# Reading a nanobody interface with PqqD

An exposed strand asks a binder for well-aligned backbone hydrogen bonds, while neighboring helices ask for side chains that suit a mixture of nonpolar and charged groups. This site on coenzyme PQQ synthesis protein D (PqqD) from Lachnospiraceae poses both problems. Every structure and effect described here is computed rather than measured.

Target sequence: MRIKNGFFMREVAGKYVVVPVGAQTNEFKGMIQMNQTGAFLWKALERNLTEDALTKMMLDQYEMTEEQAKNDVHTFVTRLLEAGILEA

Starting nanobody: EVKLVESGGGLVQPGGSLRLSCAASGFIFSLFALAWYRQTPGKQRDLVADISTGGITNYGDSVKGRFTISRDNTKNTVYLQMNSLKPEDTAVYYCTATNSVRGRVELTFFSWGQGTQVTVSS

Predicted starting complex, target first:
Amino acid sequence: MRIKNGFFMREVAGKYVVVPVGAQTNEFKGMIQMNQTGAFLWKALERNLTEDALTKMMLDQYEMTEEQAKNDVHTFVTRLLEAGILEA
Amino acid sequence: EVKLVESGGGLVQPGGSLRLSCAASGFIFSLFALAWYRQTPGKQRDLVADISTGGITNYGDSVKGRFTISRDNTKNTVYLQMNSLKPEDTAVYYCTATNSVRGRVELTFFSWGQGTQVTVSS
Repeated sequence: MRIKNGFFMREVAGKYVVVPVGAQTNEFKGMIQMNQTGAFLWKALERNLTEDALTKMMLDQYEMTEEQAKNDVHTFVTRLLEAGILEA
Repeated sequence: EVKLVESGGGLVQPGGSLRLSCAASGFIFSLFALAWYRQTPGKQRDLVADISTGGITNYGDSVKGRFTISRDNTKNTVYLQMNSLKPEDTAVYYCTATNSVRGRVELTFFSWGQGTQVTVSS
């Protein structure tokens, strides 16, 4: 899984905003706002990674249970897939 | 594919009325908050009205008492009834859909359509 080319993230007032650029401006009419933890997962997914790899990265970065990390990662990935932002 | 398609714009005289519609597809409509924004050339996009998943509405100060937002979850459609229109209401109107994930990881998706032109002039 990887974030499709054509998205740009910027930090604004302690939040992170992602907007389409280039070819994605014709394909995606929207933007995404996320917190710092969401931005961590987004930046990780700029490379091709599995849910298991993302879960490991969450556990290494944050104090949380494996179940919490798995659920958070699965929710994040699922929502980006539904929005057509991820490549499988 | 998330799609939002606005319609119902046009040319109308001051004091007139229009009803905008936004047909939505590609997502579970009842789980999204809906809103109307408008933009005039050279200005930032302004919030006109929003409606929560539970039907709670909010309005921009300049449209309170004149505009009404509503939703029909059975038709996947949000509406903006615009009464007592003024030249200042001239803009492109955009429907938006918002879904938020809350918790340790937070996401808010904002999606919008192509817009529909509303022109109020004599």

Numbering is sequential along each chain. All mutations are in the nanobody, and each mutant is compared with its parent, the best design so far.

## 1. F109P

In CDR3, F109 rests against target I32, R79, L80 and A83. Does predicted binding survive F109P intact?

Result: No, it weakens greatly, and no reliable pose emerges. Proline removes the aromatic ring and a backbone NH, so both packing and strand pairing may suffer.

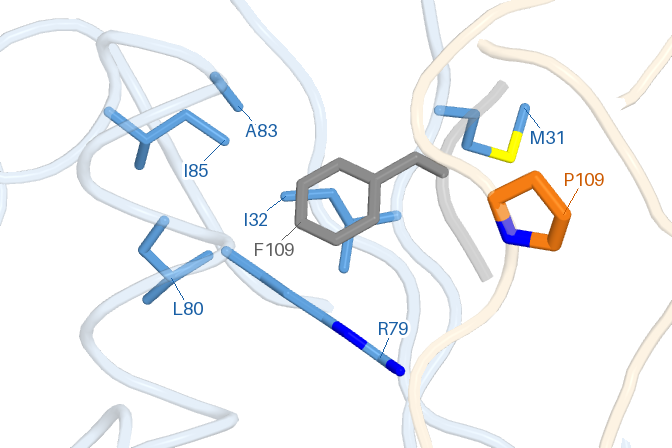
F109P near target I32, R79, L80 and A83, with the old side chain gray, the new one orange and target residues blue. The close-ups each come from a single predicted structure, whose polar contacts are dashed; the description keeps to bonds found in a majority of the models.

## 2. L107S and F110N

L107 touches target I32, M34 and F76. F110 pairs with the backbone of target M31 and contacts M31 and Q33. Do L107S and F110N improve, impair or maintain binding?

Result: They likely impair it severely. The mutant cannot be placed with confidence. Lost nonpolar contact is a plausible cause, though the two effects cannot be separated.

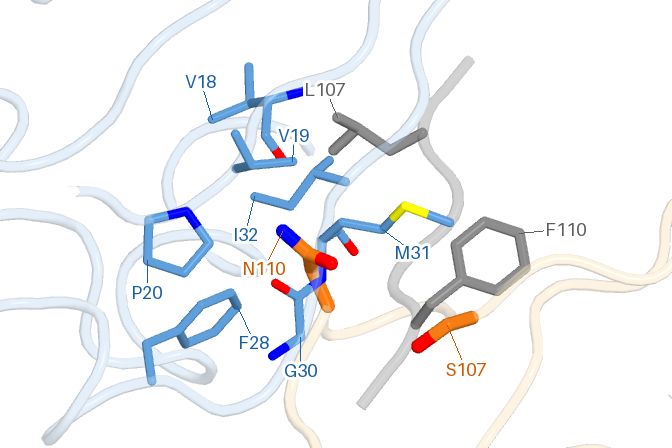
L107S and F110N, overlaid on the parent's pose, near target F28, M31 and I32.

## 3. V101Y and G103Y

V101 lies against target T75 and R79, while G103 grazes target N35. Is the binder improved by V101Y and G103Y?

Result: It appears not; predicted binding is far worse. With no dependable pose, crowding of CDR3 by the large rings is only a guess.

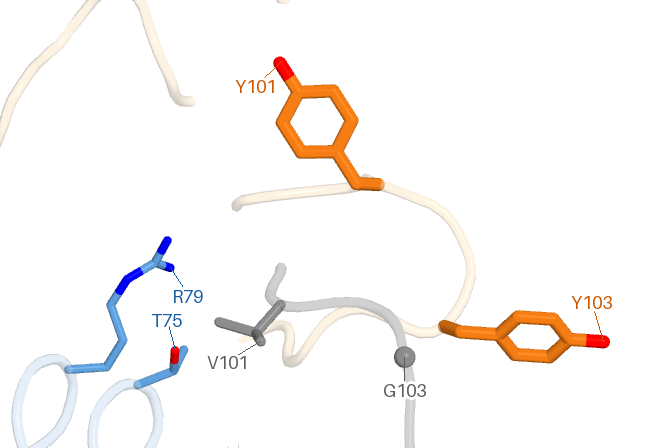
V101Y and G103Y, overlaid on the parent's pose, near target T75 and R79.

## 4. N99Y and V101L

N99 hydrogen-bonds to target R79, and V101 touches target T75 and R79. What do N99Y and V101L do to affinity?

Result: They raise predicted affinity, and this mutant becomes the parent. Y99 keeps the hydrogen bond and also lies against R79, L101 touches T75, and binder S111 gains a bond to the backbone of target K29. The larger side chains may together cover the helix better.

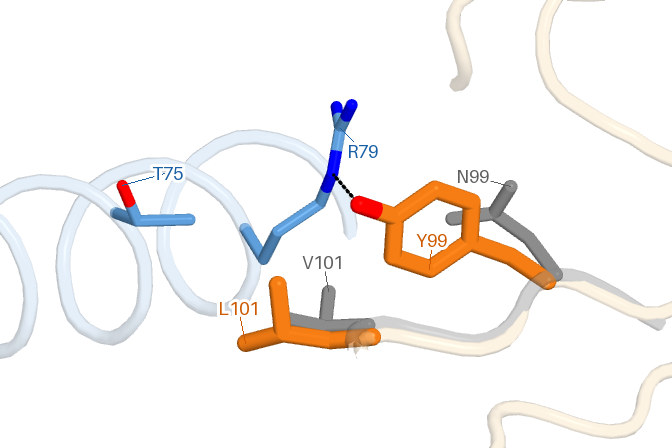
N99Y and V101L beside target T75 and R79.

## 5. F110L and S111G

F110 contacts target M31 and pairs with its backbone, while S111 bonds to the backbone of target K29. Does binding survive F110L and S111G intact?

Result: No, it is predicted to weaken. L110 keeps both M31 interactions, but G111 loses the K29 bond, as does binder W112. Glycine, flexible and lacking a hydroxyl, may let this end of the strand fray.

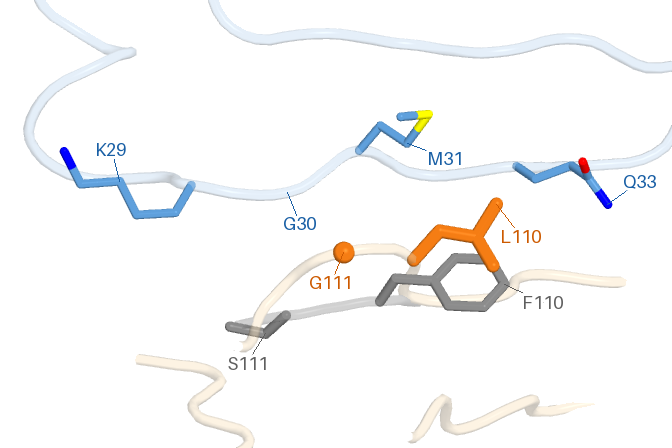
F110L and S111G beside target K29, G30, M31 and Q33.

## 6. R104T and E106H

R104 forms a salt bridge with target D72 and touches M64 and Q68. E106 forms another with target K15 and bonds to N35. Do R104T and E106H improve, impair or maintain binding?

Result: They likely impair it. The backbone hydrogen bonds persist, but both salt bridges vanish, and binder V105 loses contact with target L41 and D72. The charge pairs may help seat the loop.

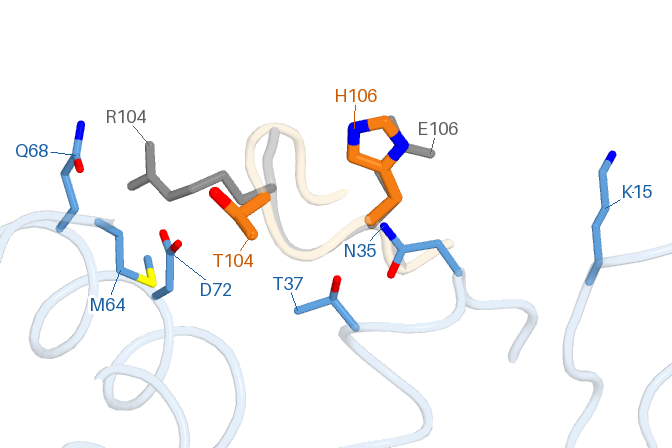
R104T and E106H near target K15, N35, M64 and D72.

## 7. Y99I and F110Q

Y99 bonds to and leans on target R79, while F110 meets target M31 through packing and backbone pairing. Is the binder improved by Y99I and F110Q?

Result: It appears so in the prediction, and both mutations carry forward. I99 touches target R79 and E82, and Q110 retains the backbone pairing. Binder L107 loses target I32 and F76, but CDR1 engages: F27 meets target A83, while I28 and L31 meet E82. A smaller residue at 99 may let CDR1 approach, though neither mutation is tested alone.

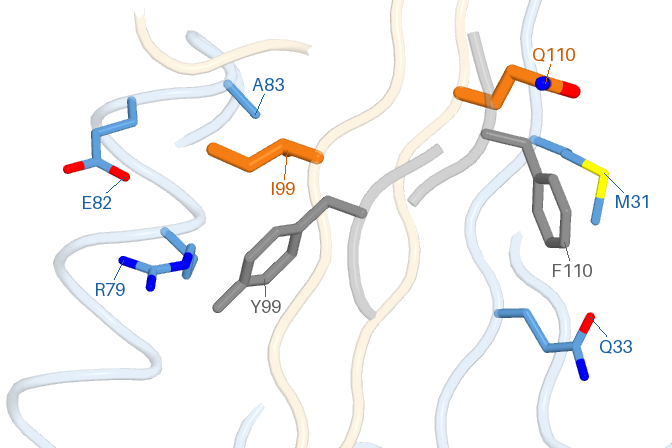
Y99I and F110Q with target M31, Q33, R79 and E82.

## 8. F109N

F109 now sits among target F28, I32, A83 and I85. What does F109N do to affinity?

Result: It lowers predicted affinity. N109 reaches only I32, and binder F27, I28 and S111 also lose interactions. A small amide probably fills this hydrophobic hollow poorly.

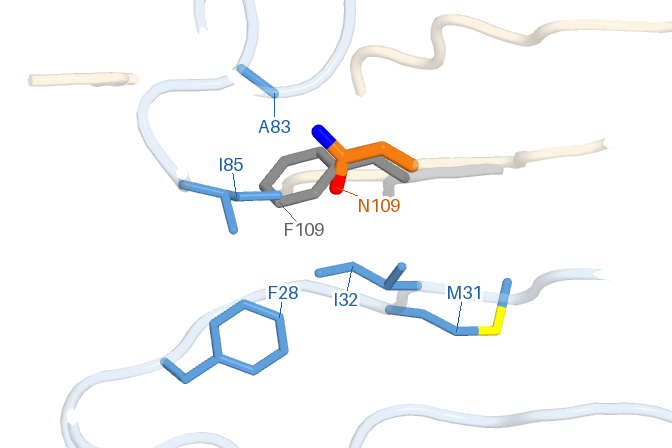
F109N among target F28, I32, A83 and I85.

## 9. T108Y

T108 pairs backbone to backbone with target Q33. Does binding survive T108Y intact?

Result: Yes, predicted binding is about the same, and the parent stays. Y108 keeps the pairing and adds contact with target M31 without clear benefit, suggesting that the backbone matters most here.

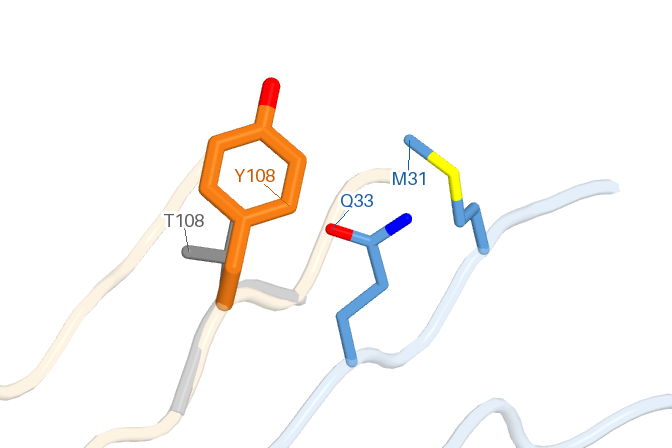
T108Y beside target M31 and Q33.

## 10. G26F and I28N

In CDR1, G26 brushes target A83 and G84, while I28 touches target E82 and pairs with its backbone. Do G26F and I28N improve, impair or maintain binding?

Result: They likely maintain it, and neither is kept. F26 finds no stable partner, and N28 touches E82 without the backbone bond. Binder V2 replaces F27 and F32 against target A83, perhaps offsetting the losses.

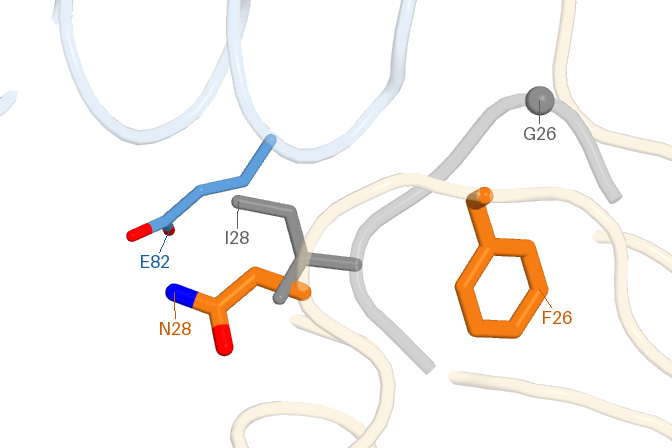
G26F and I28N with target E82.

## 11. R104S and Q110T

R104 touches target Q68 and forms the salt bridge with D72. Q110 pairs with the backbone of target M31. Is the binder improved by R104S and Q110T?

Result: It appears not; predicted binding worsens. Both positions keep their backbone bonds, and binder L107 regains target I32 and F76. S104 reaches neither Q68 nor D72, making the lost arginine the likelier cause.

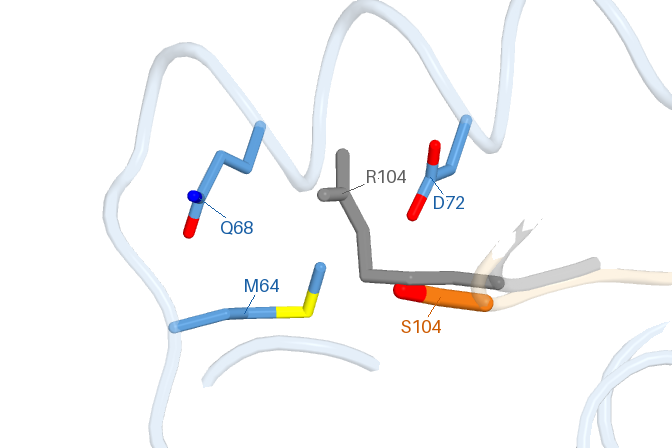
R104S near target M64, Q68 and D72.

## 12. F32N and V105L

F32 in CDR1 touches target E82 and A83, while V105 nestles among target T37, L41, D72 and F76. What do F32N and V105L do to affinity?

Result: They lower predicted affinity sharply. N32 has no lasting contact, L105 loses L41, and binder F27 and I28 lose interactions. Binder R45 also approaches the like-charged target K29. A loosened CDR1, a poor fit for leucine, or both could be responsible.

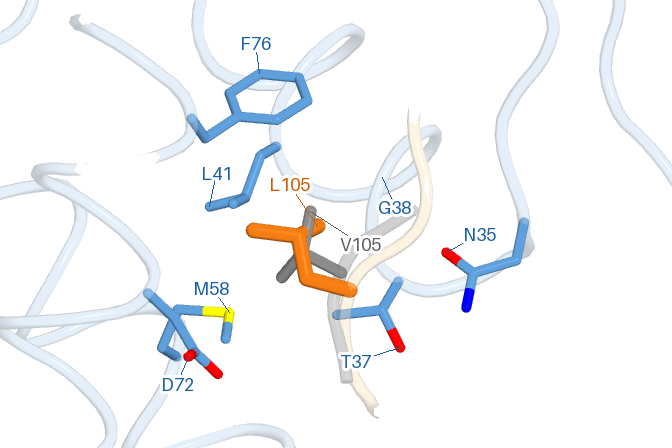
V105L among target T37, L41, D72 and F76.

## 13. L31S

L31 in CDR1 lies against target E82. Does binding survive L31S intact?

Result: Yes, and it is predicted to improve, making this mutant the parent. S31 keeps the contact and adds a hydrogen bond to E82, while binder L107 regains target F76. A hydroxyl probably suits the glutamate better than a hydrocarbon does.

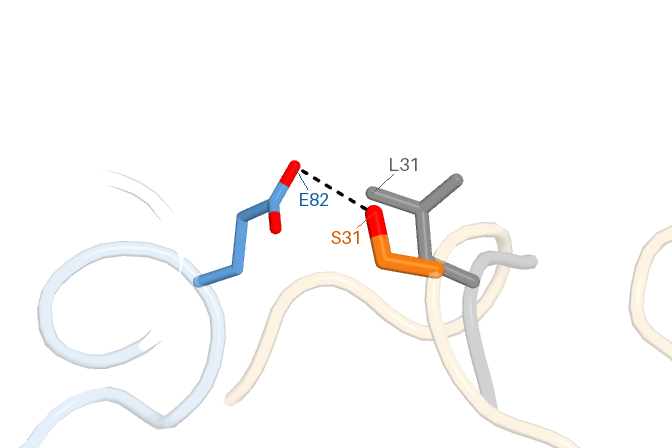
L31S beside target E82.

## 14. F27H

F27 rests on target A83. Does F27H improve, impair or maintain binding?

Result: It likely impairs it. H27 makes no persistent contact, binder F32 leaves A83, and binder I28 loses its backbone bond to target E82. The more hydrophobic ring may help hold CDR1 in position.

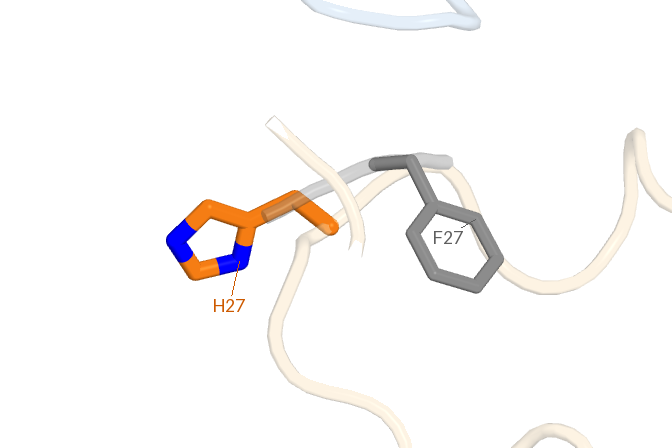
F27H with the parent overlaid on the new pose and no target residue near enough to draw.

## 15. I99H and R104Q

I99 touches target R79 and E82, while R104 touches target Q68 and pairs its charge with D72. Is the binder improved by I99H and R104Q?

Result: It appears not; predicted binding is far worse. H99 bonds to R79 but leaves E82. Q104 keeps only the backbone bonds with target N35 and T37. The missing salt bridge probably contributes, though histidine may share the cost.

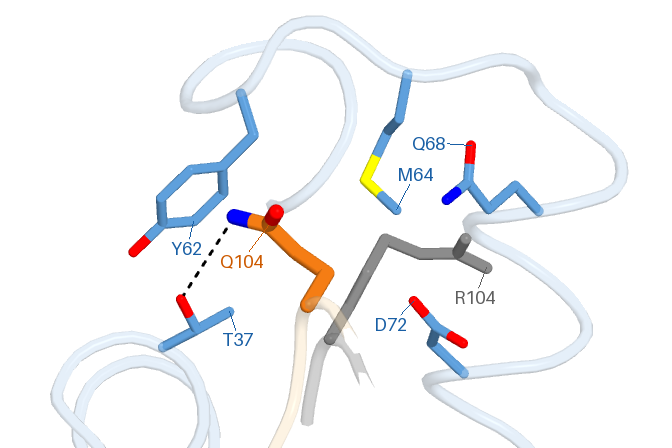
R104Q near target T37, M64, Q68 and D72.

## 16. L107T and T108N

L107 contacts target M34 and F76, and T108 pairs with the backbone of target Q33. What do L107T and T108N do to affinity?

Result: They lower predicted affinity greatly. Both new residues keep the same partners, so the contacts do not explain the drop.

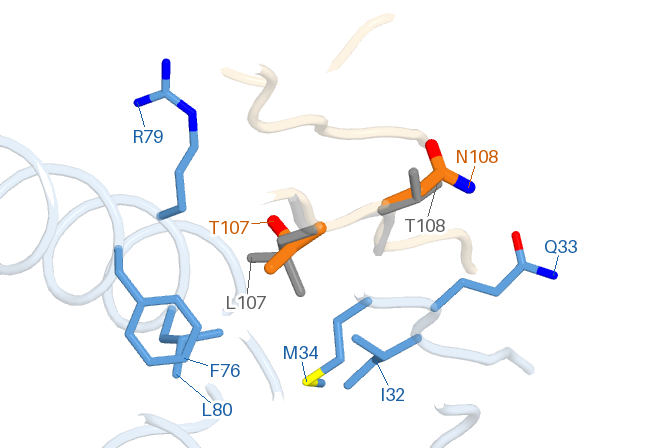
L107T and T108N near target I32, Q33, M34 and F76.

## 17. T108N

The parent's T108 meets target Q33 through its backbone. Does binding survive T108N alone?

Result: Yes, predicted binding is essentially intact, and the parent stays. N108 keeps the pairing, although binder L107 loses contact with target F76. This points to L107T as the main cause of the previous drop, perhaps because threonine buries less nonpolar surface.

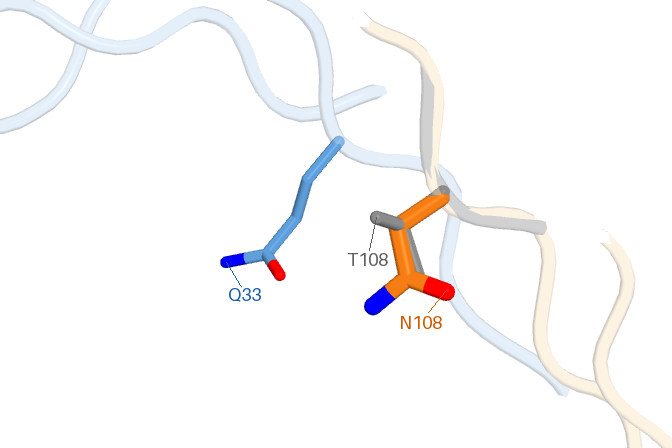
T108N beside target Q33.

## What the target favors

The best design is mutant 13, which carries L31S, N99I, V101L and F110Q relative to the start. Its predicted binding is far better, and its interface is modelled with confidence.

Final sequence: EVKLVESGGGLVQPGGSLRLSCAASGFIFSSFALAWYRQTPGKQRDLVADISTGGITNYGDSVKGRFTISRDNTKNTVYLQMNSLKPEDTAVYYCTATISLRGRVELTFQSWGQGTQVTVSS

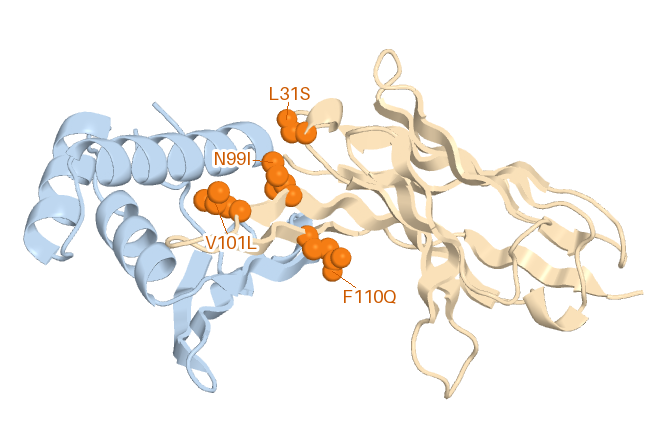
The final complex, with the target pale blue, the binder pale orange and side chains that differ from the start as orange spheres.

The predictions favor a CDR3 that pairs along the target's exposed strand, with binder positions 106, 108, 110 and framework 112 bonding to target N35, Q33, M31 and K29. Position 108 tolerates varied side chains, and 110 need not be aromatic. By contrast, 107 and 109 favor large hydrophobic groups, leucine and phenylalanine respectively.

Paired mutations support, less directly, arginine at 104 facing target D72, valine at 105, serine at 111, and aliphatic residues at 99 and 101 along the helix. In CDR1, the predictions favor a small hydrogen-bonding residue at 31 beside target E82, with phenylalanine at 27, and possibly 32, against target A83.

They argue against proline at 109, small polar residues at 107 or 109, and histidine at 27. Every mutant that removes the positive charge at 104 also has weaker predicted binding.